Reading mutations in a minibinder against a CENP-V/GFA domain

The target is a CENP-V/GFA domain-containing protein, possibly just one domain of it. Its site combines strands bearing several nonpolar side chains with nearby loops and the end of the chain.

Target sequence: MPEARTYHGQCHCGAVRYEATTDLSSLADCNCSRCRRLGWIMQSLPAENFRLISGEDRLTLYHFNTMGIDHLFCATCGIESFARGHDGEGRELVMINVNCLEDAPPVDRAAISHWDGASF

Starting binder, 64 residues in three helices: QHHEGHRLFFKLFFAQLPLSKRKKRIIKRLFKKAMKKMDKTDSPGEKQRLLQDFQRKMREVHNQ

Computed backbone of the complex, before any changes:
Amino acid sequence: MPEARTYHGQCHCGAVRYEATTDLSSLADCNCSRCRRLGWIMQSLPAENFRLISGEDRLTLYHFNTMGIDHLFCATCGIESFARGHDGEGRELVMINVNCLEDAPPVDRAAISHWDGASF
Amino acid sequence: QHHEGHRLFFKLFFAQLPLSKRKKRIIKRLFKKAMKKMDKTDSPGEKQRLLQDFQRKMREVHNQ
Repeated sequence: MPEARTYHGQCHCGAVRYEATTDLSSLADCNCSRCRRLGWIMQSLPAENFRLISGEDRLTLYHFNTMGIDHLFCATCGIESFARGHDGEGRELVMINVNCLEDAPPVDRAAISHWDGASF
Repeated sequence: QHHEGHRLFFKLFFAQLPLSKRKKRIIKRLFKKAMKKMDKTDSPGEKQRLLQDFQRKMREVHNQ
């Protein structure tokens, strides 16, 4: 069982950098229209386990429909290295793009939970 | 907690659905049951089966 560690994530060009503390125990993907095109593997965490180090002014915000997810991608290289959202009680959540972590172990594809966002 | 990420992702996903209070209560109960079953296994395949079963039940409630 992996223990919680602090990982370092970034976009492709390095302008957006962050730290995320997680055990990577709940990897997910989703077949909704944006997630399918992005191809990311997500790990959700509470906002207190995420710290943006640099690149806040390099992020472009994309919203689609009324889902309330802030899709944030680097204005230079286009990579969405994380996104922000809220639960039904207003608490802030972060979804990191695990493919953007520089120091994470290889993803165990058998451990990825597949969510059928397209059906909703 | 080991399944915190699954709970957080569910909460994010669930908050997006236009559901009645009754349907929300039913789906939350189903999710809690699924998480308890997932806590009893270390098998990724069994966890995925349990999550798929939960999503089928959620779709059934959503479509009523």

Nothing here was assayed: structures and effects on binding are all model predictions. Each trial mutates the baseline, the best binder so far, and is compared with it.

Trial 1. What impact do phenylalanine 9 to leucine and leucine 51 to lysine have on binding strength?

Result: Predicted strength decreases sharply, and the binder cannot be placed reliably. Binder Phe9 in helix 1 lay against target Met42 and Trp115, and binder Leu51 in helix 3 against target Ser113 and Trp115. Losing a ring or bringing charge to this largely nonpolar patch could be responsible.

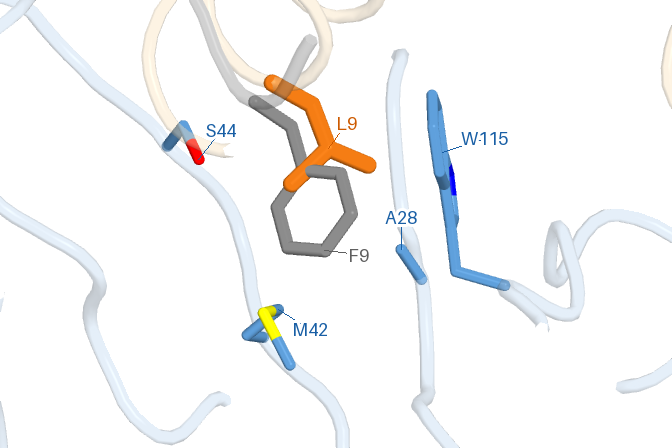
Phenylalanine 9 to leucine, old side chain gray and new orange, with target Met42 and Trp115 in blue. Throughout, dashed lines are the polar contacts of just the one model drawn; the text follows the consensus of the predictions, so the two can differ.

Trial 2. Do leucine 51 to methionine and histidine 62 to tyrosine push affinity up or down?

Result: Up, as modelled, and both enter the baseline. Binder Met51 keeps target Trp115 while leaving Ser113, and binder Tyr62, late in helix 3, meets target Phe120 as histidine did. Flexible methionine or a larger ring may fit better, though the contacts show no clear gain.

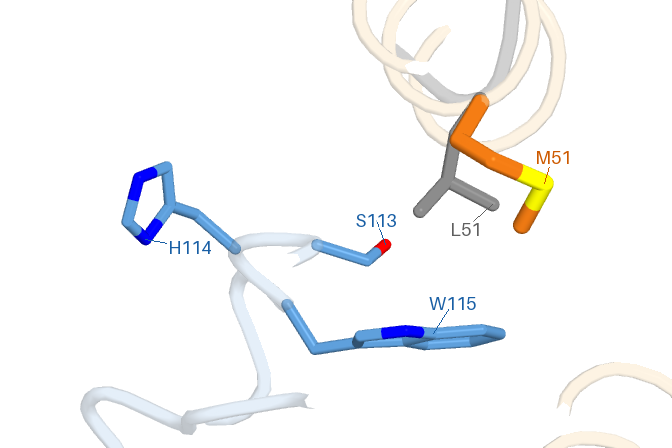
Leucine 51 to methionine, with target Ser113, His114 and Trp115.

Trial 3. What verdict would you give phenylalanine 13 to leucine and leucine 17 to histidine?

Result: Strongly unfavourable in prediction, with no dependable bound arrangement. Binder Phe13 spanned target Trp115, Gly117 and Phe120, and binder Leu17, in the loop after helix 1, also touched Phe120. These aromatic target residues probably need the nonpolar cover that both mutations reduce.

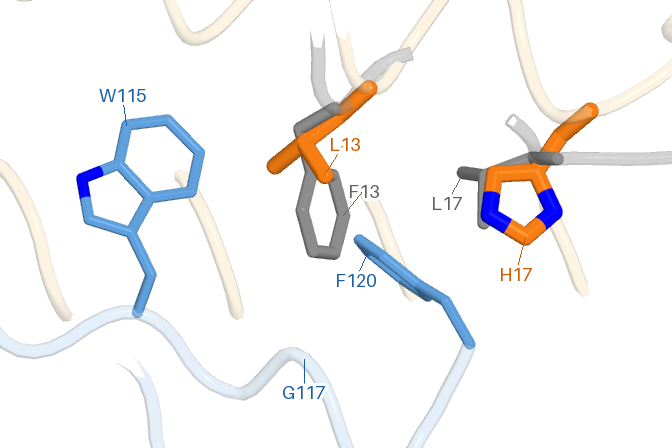
Phenylalanine 13 to leucine and leucine 17 to histidine, with target Trp115, Gly117 and Phe120.

Trial 4. How do lysine 11 to tyrosine and leucine 12 to phenylalanine affect binding strength?

Result: Predicted strength is essentially unaffected, so the baseline stays. Binder Tyr11 keeps target Asp87 and adds Gly88. Binder Phe12 keeps target Ile69 and Met95, trading Gly85 for Trp40, Ala83 and Leu93. The pocket seems to accept a ring, but backbone hydrogen bonds to target Ser26 disappear, perhaps offsetting any gain.

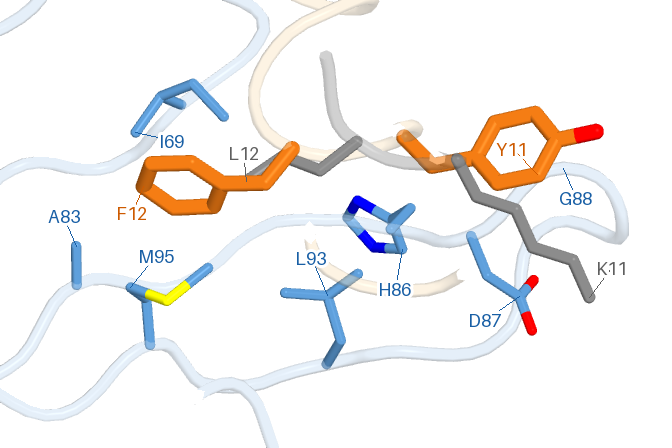
Leucine 12 to phenylalanine and lysine 11 to tyrosine, with target Ile69, Asp87, Leu93 and Met95.

Trial 5. Which way do proline 44 to isoleucine and glutamine 55 to asparagine move affinity?

Result: Down, by prediction. In helix 3, binder Ile44 settles against target Ala110, which proline only grazed. Binder Asn55 preserves the hydrogen bonds to the backbone of target His114 and Asp116, but rests on Asp116 instead of Trp115. Binder Arg59 loses target Phe120, so the helix may shift; neither mutation can be singled out.

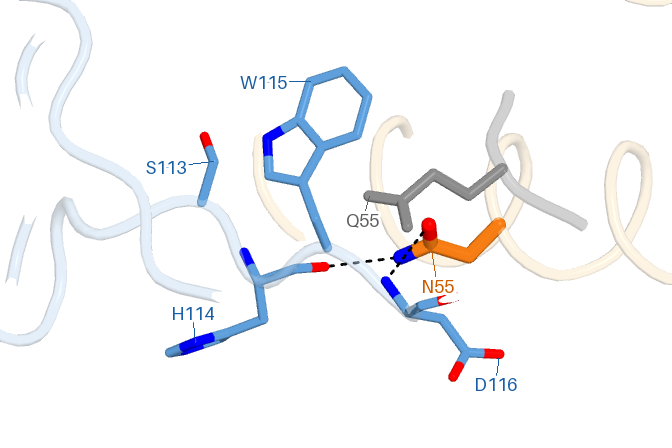
Glutamine 55 to asparagine, with target His114, Trp115 and Asp116.

Trial 6. How would you judge glycine 5 to serine, phenylalanine 9 to tyrosine, alanine 15 to leucine and glutamine 55 to asparagine?

Result: Very unfavourable; predicted binding plunges and the placement becomes uncertain. Binder Gly5 had a backbone hydrogen bond to target Ser26, binder Ala15 touched target Asp87, and binder Gln55 bonded to the target backbone. Binder Phe9 sat among target Ala28, Met42 and Trp115, where a hydroxyl may be hard to bury, though any of the mutations could contribute.

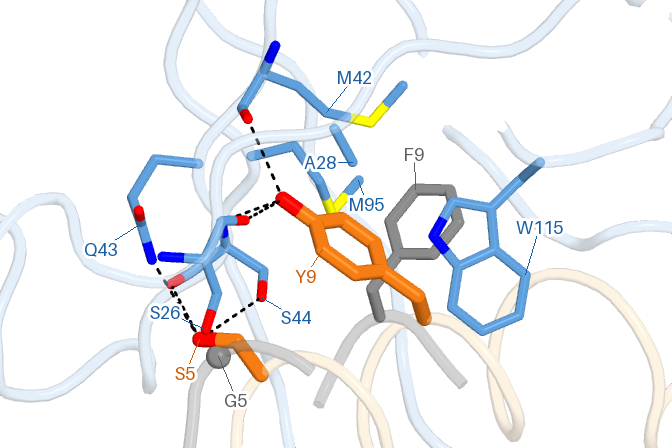
Phenylalanine 9 to tyrosine and glycine 5 to serine, with target Ser26, Ala28, Met42 and Trp115.

Trial 7. What do phenylalanine 13 to tyrosine and tyrosine 62 to phenylalanine do to binding strength?

Result: Computed strength decreases greatly. Binder Tyr13 keeps target Trp115, Gly117 and Phe120 and adds a hydrogen bond to the Asp116 backbone, while binder Phe62 still meets target Phe120. Binder Gln52 loses its bond to the target His114 backbone, but the contacts hardly explain so large a drop.

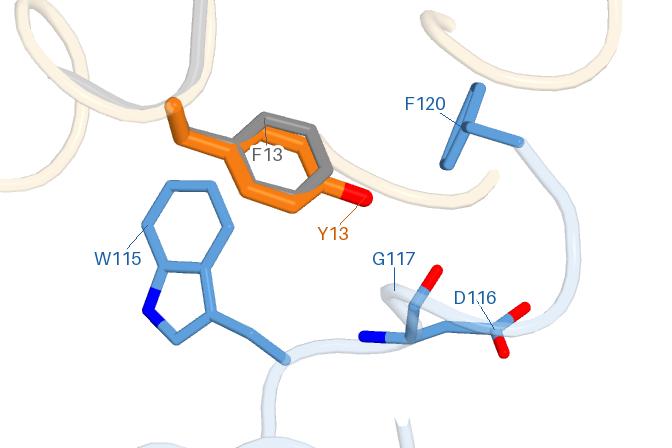
Phenylalanine 13 to tyrosine, with target Trp115, Asp116, Gly117 and Phe120.

Trial 8. Does affinity rise or fall with glutamine 16 to tyrosine and arginine 59 to histidine?

Result: It falls in the model. Binder Tyr16 keeps target Met67, adds Gly68 and hydrogen bonds to the His86 backbone. Binder His59 touches target Phe120 but lacks arginine's salt bridge to Asp116. Histidine is shorter and mostly uncharged, and that loss plausibly outweighs the gains.

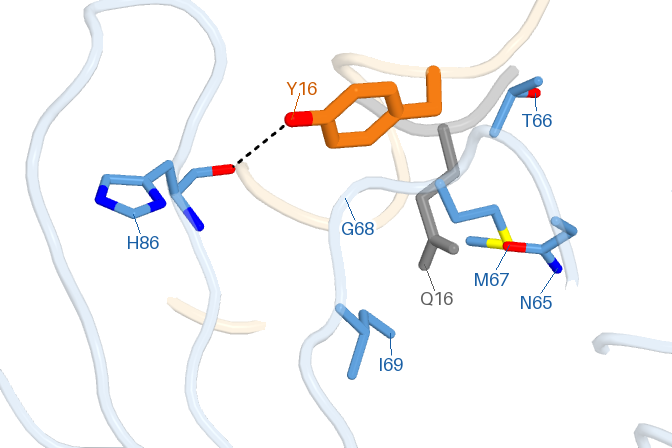
Glutamine 16 to tyrosine, with target Met67, Gly68 and His86.

Trial 9. What is your verdict on leucine 12 to isoleucine, phenylalanine 14 to leucine, glutamine 55 to asparagine and tyrosine 62 to histidine?

Result: Favourable; predicted binding goes up, and all four join the baseline. Binder Ile12 keeps target Ile69 and Gly85 and gains His86, Asp87 and Leu93, while target Met95 passes to binder Phe9. Binder Asn55 retains the backbone hydrogen bonds, binder His62 stays on target Phe120, and binder position 14 has no lasting target contact either way. Isoleucine's branched shape may suit the pocket, but the credit is shared.

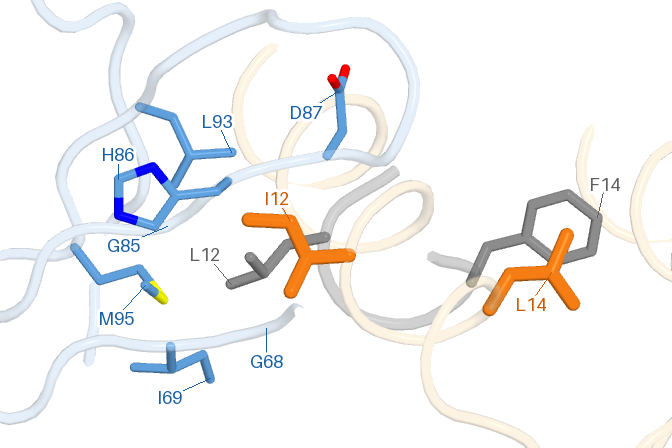
Leucine 12 to isoleucine and phenylalanine 14 to leucine, with target Ile69, Gly85, His86, Asp87 and Leu93.

Trial 10. What impact do glutamine 48 to asparagine and histidine 62 to methionine have?

Result: Predicted binding strength decreases. Binder Gln48 hydrogen bonded to the backbone of target Arg109, Ala110 and Ile112; asparagine, a carbon shorter, apparently cannot reach. Binder Met62 leaves target Phe120 and only brushes Ser119. Both ends of helix 3 thus lose contact.

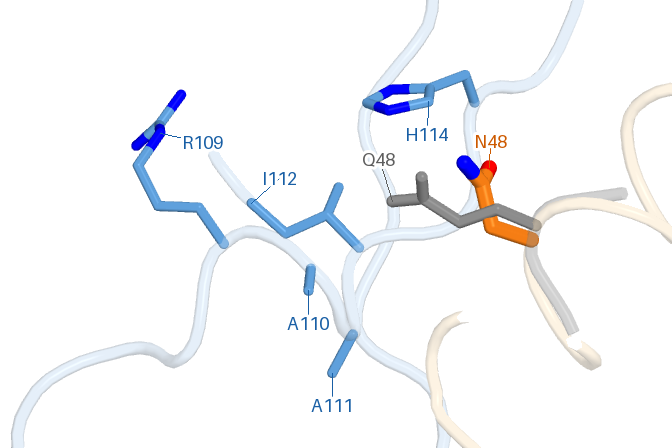
Glutamine 48 to asparagine, with target Arg109, Ala110 and Ile112.

Trial 11. Do histidine 6 to tyrosine, isoleucine 12 to methionine, leucine 17 to glutamine and methionine 51 to arginine send affinity up or down?

Result: Far down, as computed. Binder Tyr6 touches target Trp115 but loses histidine's hydrogen bond to Ser113. Binder Met12 exchanges target Gly85 and Asp87 for Met95, and binder Gln17 remains beside target Phe120. Binder Arg51 abandons target Trp115. As with lysine earlier, charge at 51 is a suspect, though never tested alone.

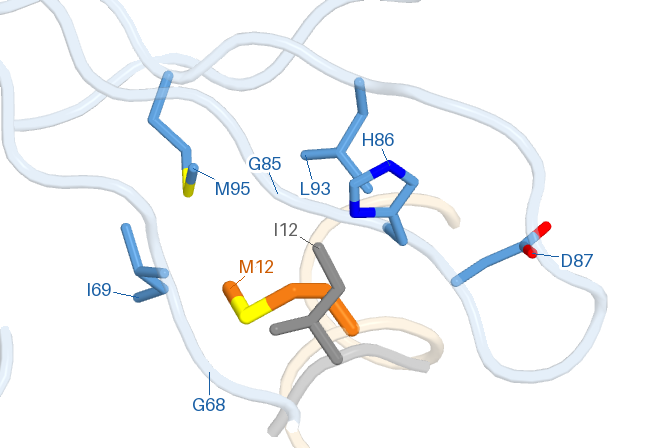
Isoleucine 12 to methionine, with target Ile69, Gly85, Asp87 and Met95.

Trial 12. How would you rate glycine 5 to asparagine, histidine 6 to isoleucine, lysine 11 to histidine and glutamine 16 to serine?

Result: Highly unfavourable for predicted binding. Binder Asn5 swaps a backbone bond to target Ser26 for hydrogen bonds to Asp23 and Ser25. Binder His11 stays by target Asp87, and binder Ser16 meets target Met67 and Ile69. Binder Ile6 reaches target Trp115 but cannot bond to Ser113, a loss shared with Tyr6 that may matter.

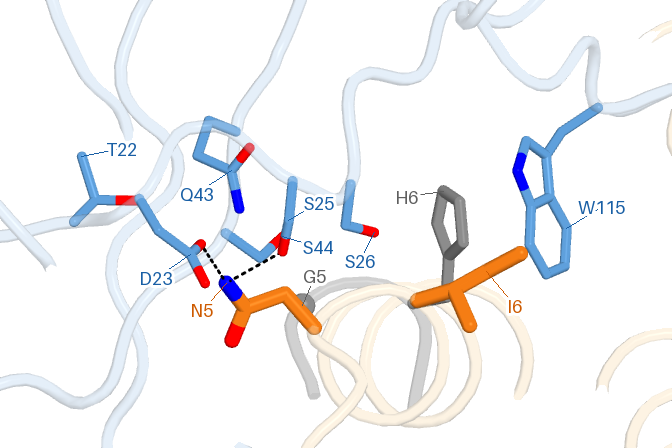
Histidine 6 to isoleucine and glycine 5 to asparagine, with target Asp23, Ser25, Ser26 and Trp115.

Trial 13. How does binding strength respond to lysine 11 to histidine and arginine 59 to histidine?

Result: Predicted strength decreases steeply. Binder His11 still touches target Asp87, but binder His59 forfeits the salt bridge to target Asp116 and scarcely reaches Ser119. Both mutations remove positive charge beside an aspartate, and the repeated loss with His59 suggests the bridge matters.

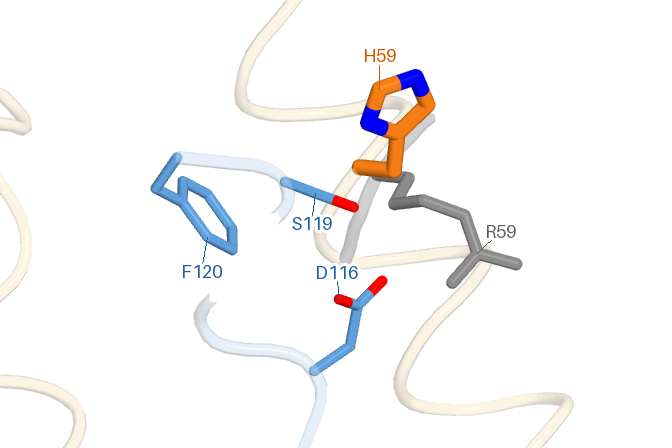
Arginine 59 to histidine, with target Asp116, Ser119 and Phe120.

Trial 14. In which direction do lysine 28 to arginine and alanine 34 to leucine push affinity?

Result: Up, in prediction, and both enter the baseline. Neither of these binder helix 2 positions holds a steady target contact before or after, and some contacts elsewhere lapse. The interface does not explain the gain; a steadier binder fold is one possibility.

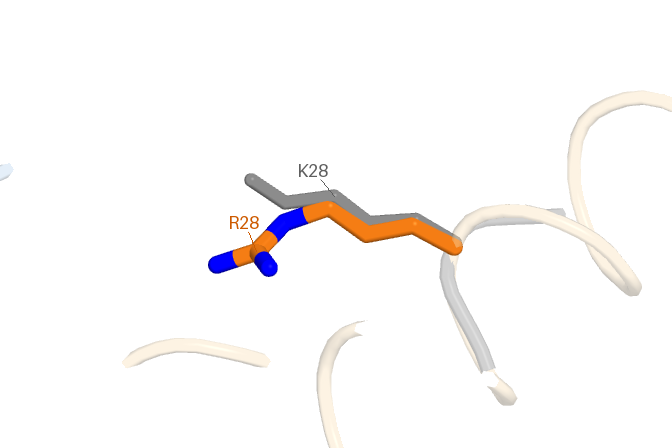
Lysine 28 to arginine, with no target residue close enough to draw.

Trial 15. What verdict fits glutamate 4 to leucine, phenylalanine 9 to valine, glutamine 16 to asparagine and phenylalanine 31 to isoleucine?

Result: Strongly unfavourable in the model, which finds no convincing complex. Binder Glu4 touched target Pro46, and binder Gln16 target Ile69. Binder Phe9 and Phe31 both met target Trp115, with Phe9 also reaching Met42 and Met95. Replacing both rings with smaller side chains probably hollows out the interface.

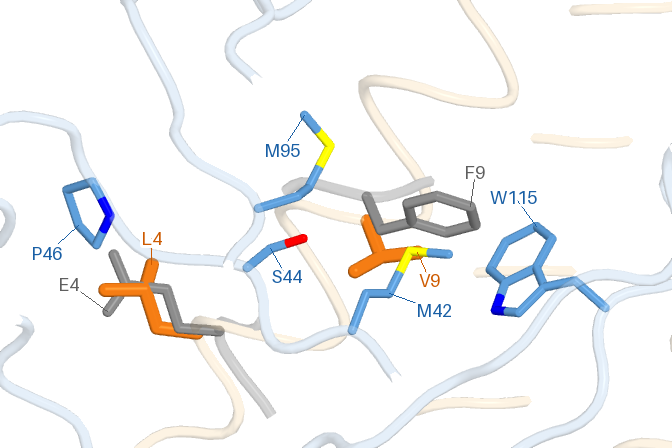
Phenylalanine 9 to valine and glutamate 4 to leucine, with target Met42, Pro46, Met95 and Trp115.

Trial 16. What effect do phenylalanine 10 to tyrosine and phenylalanine 54 to asparagine have on binding strength?

Result: Predicted strength decreases sharply. Binder Tyr10 keeps target Trp115, binder Asn54 loses phenylalanine's faint contact with it, and binder Asn55 loses its bond to the target Asp116 backbone. A polar residue at 54 may loosen the binder's own core.

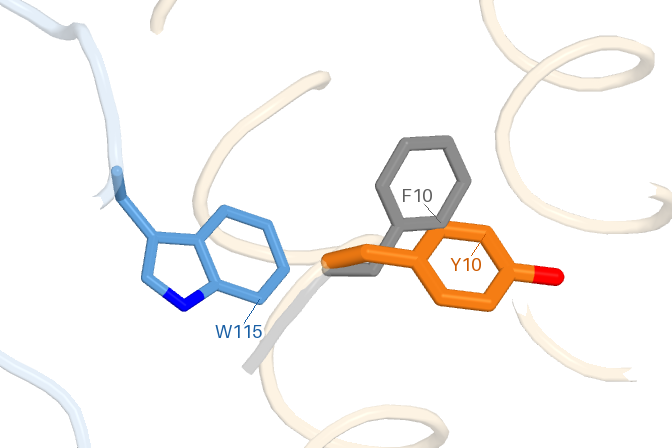
Phenylalanine 10 to tyrosine, with target Trp115.

The best design comes from trial 14 and is predicted to bind far better than the start, with a confidently modelled interface. It carries Ile12, Leu14, Arg28, Leu34, Met51 and Asn55, with position 62 back to histidine.

Final sequence: QHHEGHRLFFKIFLAQLPLSKRKKRIIRRLFKKLMKKMDKTDSPGEKQRLMQDFNRKMREVHNQ

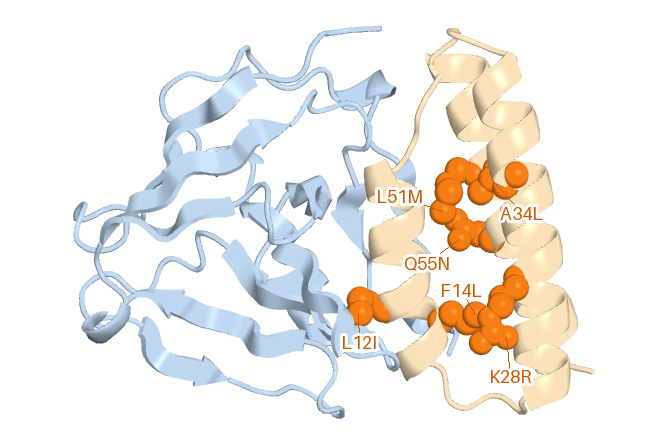
The final complex, target pale blue and binder pale orange, with side chains that differ from the start as orange spheres.

Since mutations always came in groups, preferences at single positions are inferences. The predictions favor nonpolar cover for target Trp115, from binder Phe9, Phe10, Phe13, Phe31 and Met51. Binder Leu8 and Ile12 supply hydrophobic contact around target Leu93, while binder Leu17, Met58 and a histidine or tyrosine at 62 meet target Phe120.

They also favor polar side chains with the right reach: binder His6 for target Ser113, binder Gln48 and an amide at 55 for exposed target backbone, and binder Arg59 for target Asp116. The changes they suggest avoiding are smaller or hydroxyl-bearing replacements for the interface phenylalanines, positive charge at 51, a shorter side chain at 48, asparagine at 54, and loss of the salt bridge at 59.